Fitting a helical minibinder to MinC

A site made of strands and loops offers a helical binder no ready-made fit. On MinC, a bacterial inhibitor of septum formation, greasy isoleucines and flat tyrosine rings lie among charged arginines and glutamates. The problem is to cover the nonpolar surface without leaving its polar neighbors short of partners.

The target sequence: MESARAAGLAAAPDAPPARAEAPAAEVREVVREVVHEVEVVREVPVAGPGTVVVDKPLRSGQQVYARGADLVVMAVVSFGAEVIADGNIHVYAPLRGRAIAGARGNTEARIFSTCLEPQLVSIAGIYRTTETELPDNVRGKPAQVRLDGEKLLFEPLA

The starting binder, 92 residues long: NHYYSENLSFEELEDVLKVLLTLLRILFEALRENPSPNAEELIRRYERIIEEAEEAMKRKSPEDYSKLYYLYIQAKNLYSEVLREYRRKERQ

The predicted pose of the binder on its target:
């Protein structure tokens, strides 16, 4: 009875629904764990302060104040110019004038520049003149300024 | 270990004093929107410092270093008082 040999193959095709079930079960467990981890670390967006952007160079005697906002300057802040923000300050150009971040007391504000050569920096009313003492690893280089307690730290960006 | 009385050049002293006066102006403008009972006395101290500082800075005389340094100390003290008042009002 040779048709019994063909029936032996039918058991093999009926046996591997486990391929779909086993991968589906493991996929469900992995997806469930990934979703739980994402939900645990998921951040809810919080509306931040606005951002004021200045595209023109600032000359001696000129002042810009970003009230209630971050300030982004895309051009040179010359010696004698002054840039002020209640939030952060970014200068994507030489910063040679004065920069005053966190002007209403935000101690978490920072100053960033691609070329840090300032007369003075201030964060939350803590200030330092930098005419003679800025370290070589930050002077005229990409750097940030941040407040740690009552000390201003000057750190390279990389 | 170091008791730096910031050894400020005349130009640095002018810069820090200008920054303090700017910060004070910003804080007083913010306080005007939520007035403090002591604001009038604080503003009069600020106005006196500005008047004397502007006179000394116009002269650009090295002999005014001690006067500018005294005004700088007054501005620092005033800034601390005004900042404290601003933070207190913000928390209410």
């Amino acid at each position: 009875m040779e048709s019994a040999r063909a029936a032996g193959l039918a058991a093999a095709p009926d046996a591997p629904p486990a391929r779909a079930e086993a991968p589906a079960a493991e996929v469900r467990e992995v997806v469930r764990e990934v979703v739980h981890e994402v939900e645990v670390v998921r951040e809810v967006p919080v509306a931040g302060p606005g951002t004021v952007v200045v595209d023109k160079p600032l000359r001696s005697g000129q002042q810009v104040y970003a009230r209630g906002a971050d300030l982004v300057v895309m051009a040179v802040v010359s010696f004698g110019a002054e840039v002020i923000a209640d939030g952060n300050i970014h200068v994507y150009a030489p910063l040679r004038g004065r920069a005053i971040a966190g002007a209403r007391g935000n101690t978490e504000a920072r100053i960033f520049s691609t070329c840090l050569e300032p007369q003075l920096v201030s964060i939350a009313g803590i200030y330092r003149t930098t005419e003679t003492e800025l370290p070589d690893n930050v002077r005229g280089k990409p750097a940030q300024v941040r407040l740690d307690g009552e000390k201003l730290l000057f750190e390279p960006l990389a | 270990n170091h008791y730096y009385s910031e050894n400020l050049s005349f130009e640095e002293l002018e810069d820090v004093l200008k920054v303090l006066l700017t910060l004070l102006r910003i804080l007083f403008e913010a306080l005007r929107e939520n007035p403090s009972p002591n604001a009038e006395e604080l503003i009069r101290r600020y106005e006196r410092i500005i008047e004397e500082a502007e006179e000394a800075m116009k002269r650009k005389s090295p002999e005014d270093y001690s006067k500018l340094y005294y005004l700088y100390i007054q501005a620092k003290n005033l800034y601390s008082e005004v900042l404290r008042e601003y933070r207190r009002k913000e928390r209410q």

Every structure and every change in binding described here is a computed prediction, and none has been measured.

The binder meets MinC mainly through helix 1, with support from helix 3. Each variant is built on the best design so far, called the template, and compared with it. Replacements always refer to binder residues.

Binding with L8F+L20F is predicted to hold. In a binder loop, L8 only grazes the target's T129, whereas F8 rests against the target's Y127. On helix 1, F20 packs against that same tyrosine, as L20 does. Extra aromatic surface here brings no evident gain, and the starting design remains the template.

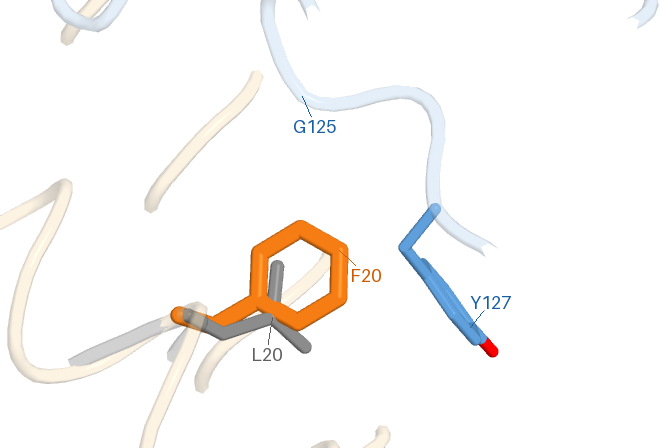
L20F beside the target's G125 and Y127, with the old side chain in gray, the new one in orange and target residues in blue. These views use one predicted model apiece and draw its polar contacts as dashes; the text counts only contacts that most of the models share.

With E6F+Y72M in place, the modelled binder appears to match the template. Loop position 6 has no lasting contact either way. Y72, on helix 3, packs against and hydrogen bonds to the target's Y127, while methionine hardly reaches it, and the binder's L20 loses its contact there too. That hydrogen bond seems dispensable.

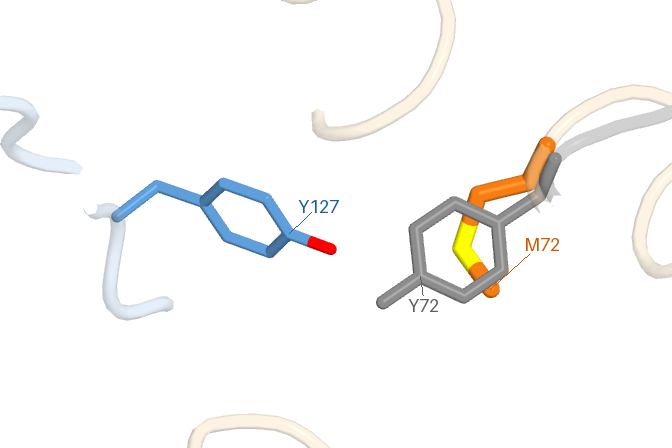
Y72M and the target's Y127.

L27Y+Y79Q is expected to weaken the complex greatly. On helix 1, Y27 keeps the leucine's packing against the target's R104 and adds a hydrogen bond to the backbone of its A103. On helix 3, Q79 largely gives up the tyrosine's contact with the target's G125. The new bond does not rescue the pair, though either replacement could be responsible.

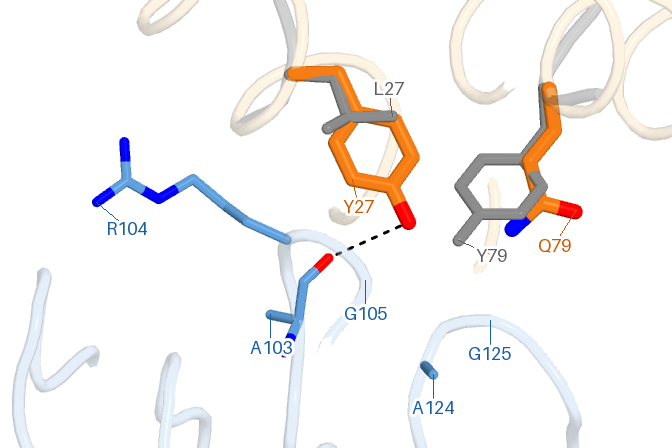
L27Y+Y79Q with the target's A103, R104, G105, A124 and G125.

Predicted binding with S9G+Y72L stays level. Loop position 9 only brushes the target's E131, before and after. L72 lets go of the target's Y127, as does the binder's L20, but the binder's K76 takes over both packing and hydrogen bonding to it. That may compensate, although Y72M is tolerated without such help.

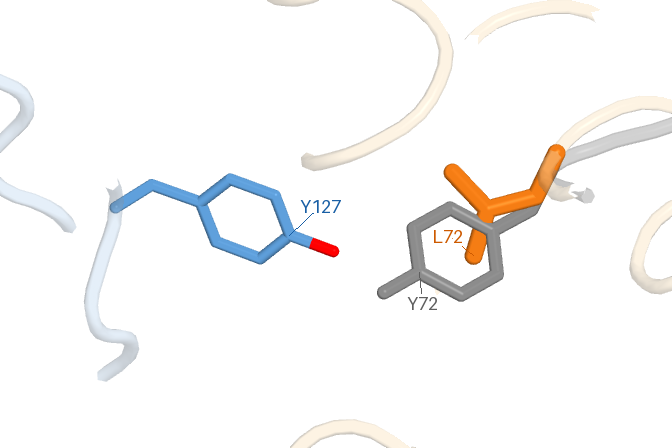
Y72L and the target's Y127.

With V16Q+E33D in place, the binder is predicted to fall far short of the template. Q16, on helix 1, still packs against the target's Y127 and now hydrogen bonds to its T129, while the binder's E12 loses its own bond to that threonine. In a binder loop, the shorter D33 loses the glutamate's salt bridge to the target's R67. The cost could lie in that lost charge pair or in putting an amide on a nonpolar contact.

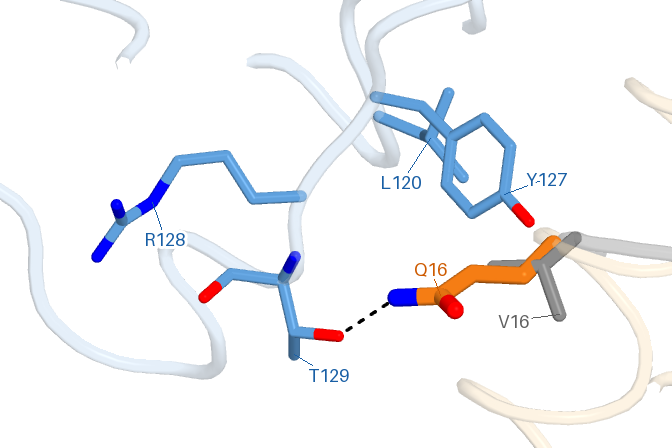
V16Q among the target's L120, Y127, R128 and T129.

Y86N+R87H is expected to leave the complex much weaker. Both positions are on helix 3. Y86 lies against the target's R104, a contact the small asparagine cannot keep, while position 87 trades a glancing touch on the target's G105 for one on R104. Aromatic rings pair well with arginine, so losing the tyrosine is the likelier cause.

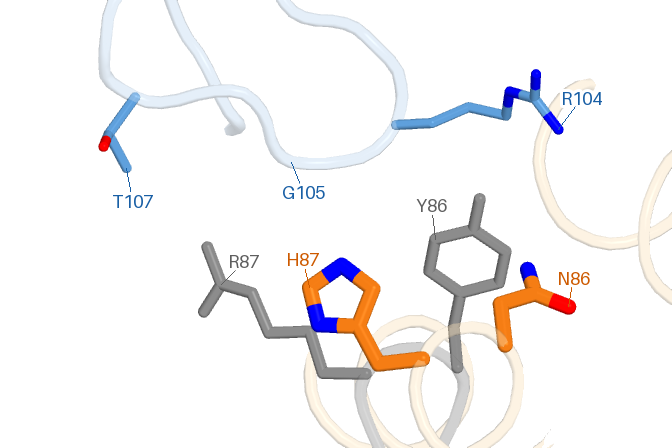
Y86N+R87H near the target's R104, G105 and T107.

Computed binding with D15N+L83F improves. On helix 1, N15 gives up the aspartate's salt bridge to the target's R98 and its hydrogen bond to the target's Q119, but still packs against R98 and hydrogen bonds to it. On helix 3, F83 reaches the target's G105, where leucine has no stable contact. Glycine leaves backbone exposed, which plausibly suits a flat ring. The binder's T22 also gains hydrogen bonds to the target's Q63 and E82, while its L27 leaves R104. The credit cannot be divided, and both replacements enter the template.

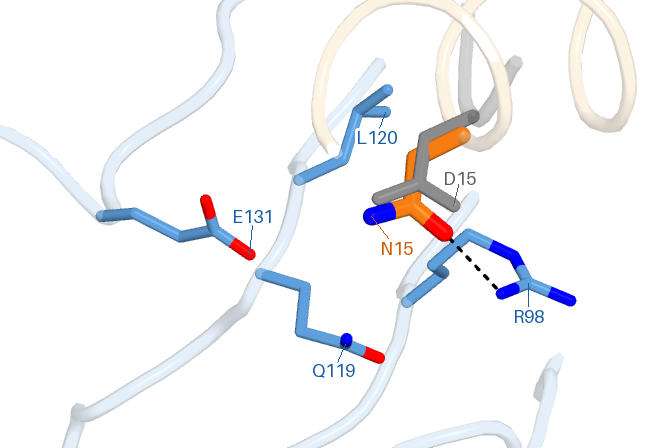
D15N with the target's R98, Q119, L120 and E131.

With Y79H+S80K in place, the modelled binder appears to equal the new template. The binder's Y79 now only skims the target's A124 and G125, and histidine likewise skims G125. Neighboring position 80 makes no steady contact with either side chain. The binder's E11 gains packing against the target's F79, without evident benefit, and the template stays.

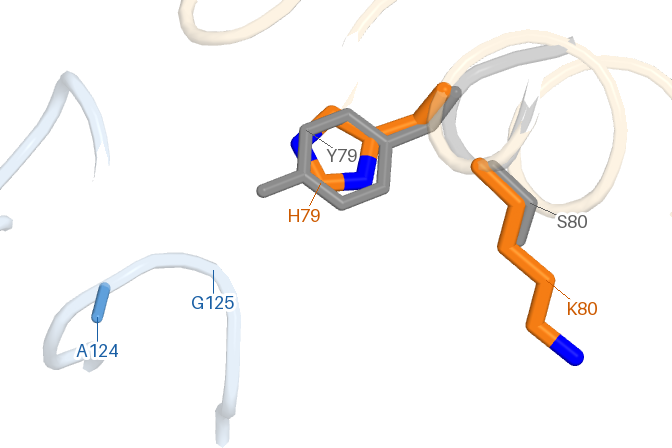
Y79H+S80K near the target's A124 and G125.

L23V+F83L is expected to weaken the complex sharply. L23, on helix 1, packs against the target's I100 and A103, which the shorter valine scarcely touches. Returning to leucine at 83 loosens the contact with the target's G105. The binder shifts, and its T22 loses the hydrogen bond to the target's Q63. Its L27 regains R104 and its Y79 bonds to the target's A124 backbone, but these apparently cannot offset the lost packing.

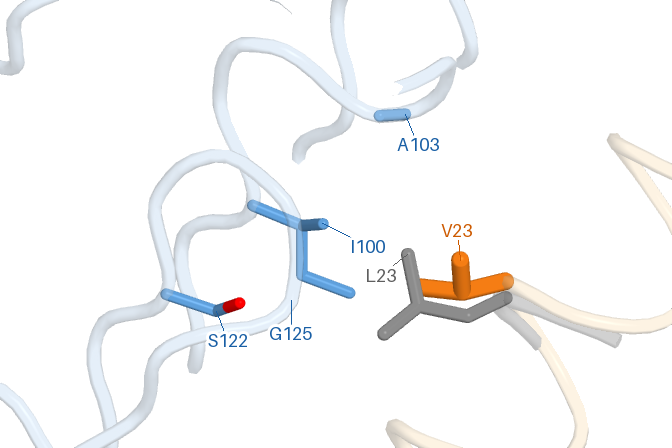
L23V with the target's I100, A103, S122 and G125.

Predicted binding with E12Y+Y86Q worsens greatly. E12, on helix 1, hydrogen bonds to the target's T129 but sits near the like charge of its E131. Y12 removes that repulsion, packs against both residues and makes a backbone hydrogen bond with E131. However, Q86 loses the target's R104, the pose moves, and the binder's N15 and V16 lose packing against the target's R98 and L120, respectively. Suspicion again falls on removing Y86, though that change is never tested alone.

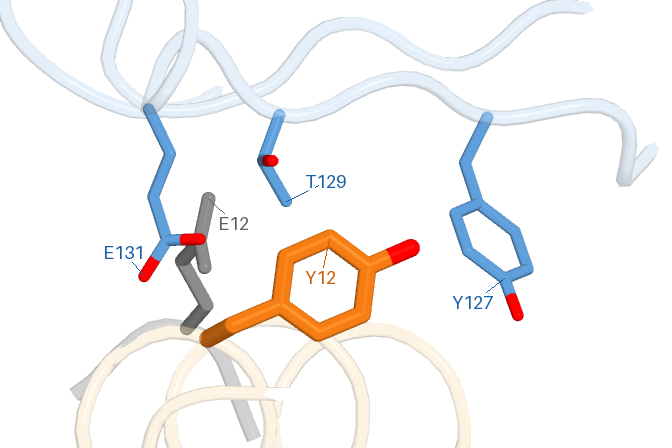
E12Y with the target's Y127, T129 and E131, the old binder laid onto the new pose.

With I26F+F83H in place, the binder is predicted to do far worse than the template. I26, on helix 1, normally fits against the target's Y65 and R104, and F83 covers its G105. The variant yields no reliable bound structure, so its contacts cannot explain the result. Crowding at 26 and added polarity at 83 are only guesses.

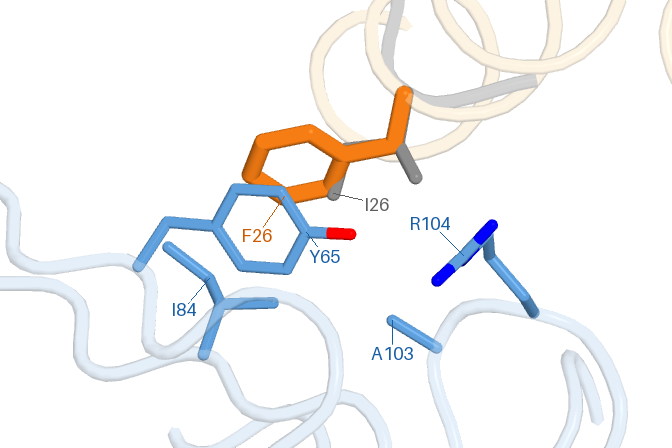
I26F with the target's Y65, I84, A103 and R104, the variant laid onto the earlier design's pose.

V19M+T22S is expected to strengthen the complex. On helix 1, the longer, flexible M19 keeps the valine's contacts with the target's I100 and L120 and extends to its Y127. S22 sheds the threonine's packing against the target's E82, I84 and I100 but preserves the hydrogen bonds to Q63 and E82. The binder's N15 also settles against the target's Q119, and its I26 against I84. Fuller nonpolar coverage beside a smaller hydroxyl side chain may improve the fit, and the pair joins the template.

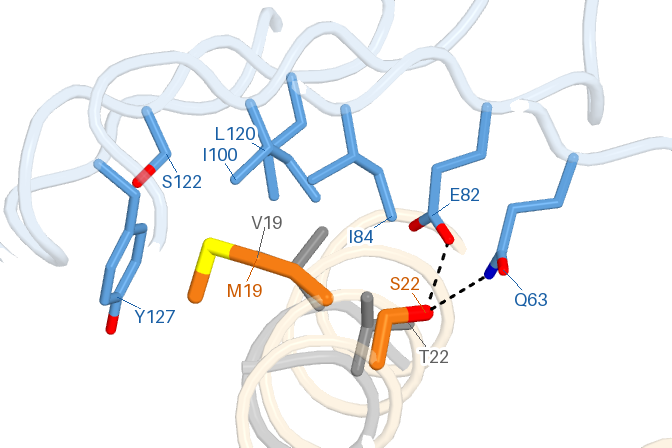
V19M+T22S among the target's Q63, E82, I84, I100, L120, S122 and Y127.

Modelled binding with L20Y+I26V holds. Y20 reaches the target's Y127, which L20 no longer steadily touches. V26 keeps the target's Y65 and R104 but exchanges I84 for A103. As the binder shifts, its V16 leaves the target's L120 and its Y72 loses the hydrogen bond to Y127. Gains and losses may cancel, and the template is retained.

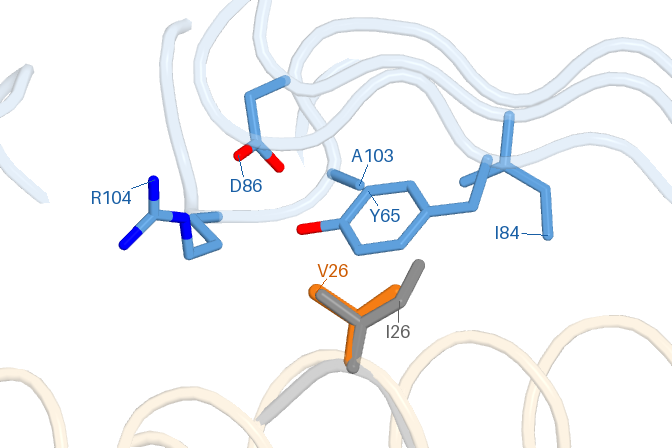
I26V with the target's Y65, I84, D86, A103 and R104, the old binder laid onto the new pose.

With R25K+F83Y in place, the binder appears to match the template in predicted binding. R25, on helix 1, by now only grazes the target's Q63, so lysine has little to lose. Y83 covers the target's G105 as phenylalanine does, despite a shift in pose, suggesting that their shared ring is what matters. Neither replacement is kept.

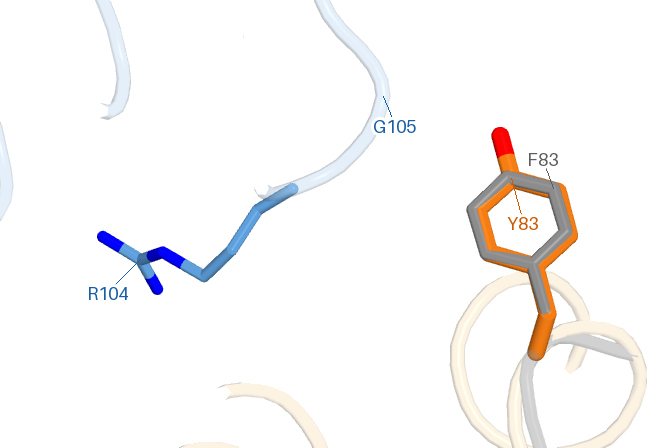
F83Y beside the target's R104 and G105, the old binder laid onto the new pose.

I26V+Y79R is expected to weaken the complex substantially. V26 again keeps the target's Y65 and R104 and loses I84, and the binder's L23 comes away from the target's I100. R79 hydrogen bonds to the target's G125 backbone and the binder's E33 regains its salt bridge to the target's R67, yet these do not suffice. Since I26V is tolerated alongside L20Y, either the arginine is at fault or the valine needs that partner.

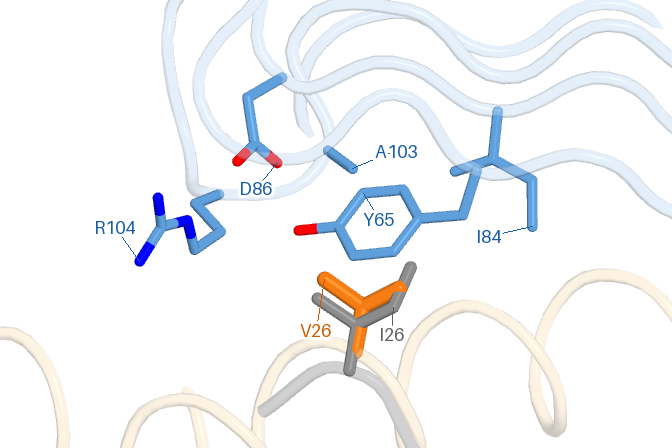
I26V with the target's Y65, I84, D86, A103 and R104.

The best design carries D15N+V19M+T22S+L83F. It is predicted to bind far better than the start, and its interface is modelled with confidence.

Its sequence: NHYYSENLSFEELENVLKMLLSLLRILFEALRENPSPNAEELIRRYERIIEEAEEAMKRKSPEDYSKLYYLYIQAKNLYSEVFREYRRKERQ

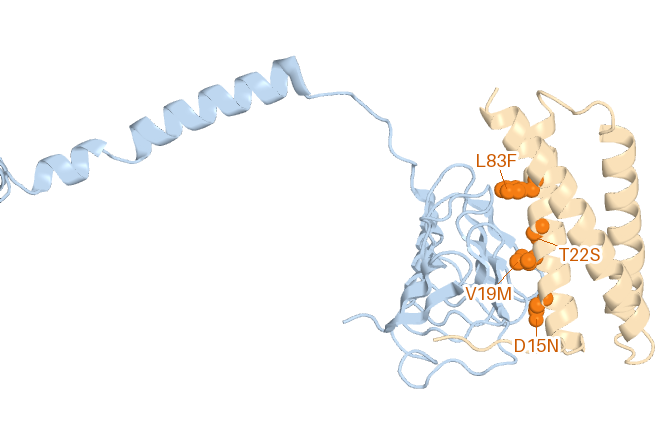
The final complex, with the target in pale blue, the binder in pale orange and side chains that differ from the start as orange spheres.

The predictions favor a nonpolar stripe along binder helix 1: V16 and M19 against the target's L120 and Y127, M19 and L23 over its I100, and I26 among its Y65, I84 and R104. Compact polar side chains border that stripe, with N15 at the target's R98 and S22 at its Q63 and E82. On helix 3, they favor phenylalanine or tyrosine at 83 over the target's G105, and tyrosine at 86 against its R104. Binder positions 20 and 72 are more forgiving.

Because replacements come in pairs, the cautions are provisional. The predictions argue against shortening L23, enlarging I26, putting an amide at 16 or removing the ring at 86. At 79, tyrosine or histidine looks safer than glutamine or arginine. Above all, they discourage trading well-fitted packing for an extra hydrogen bond.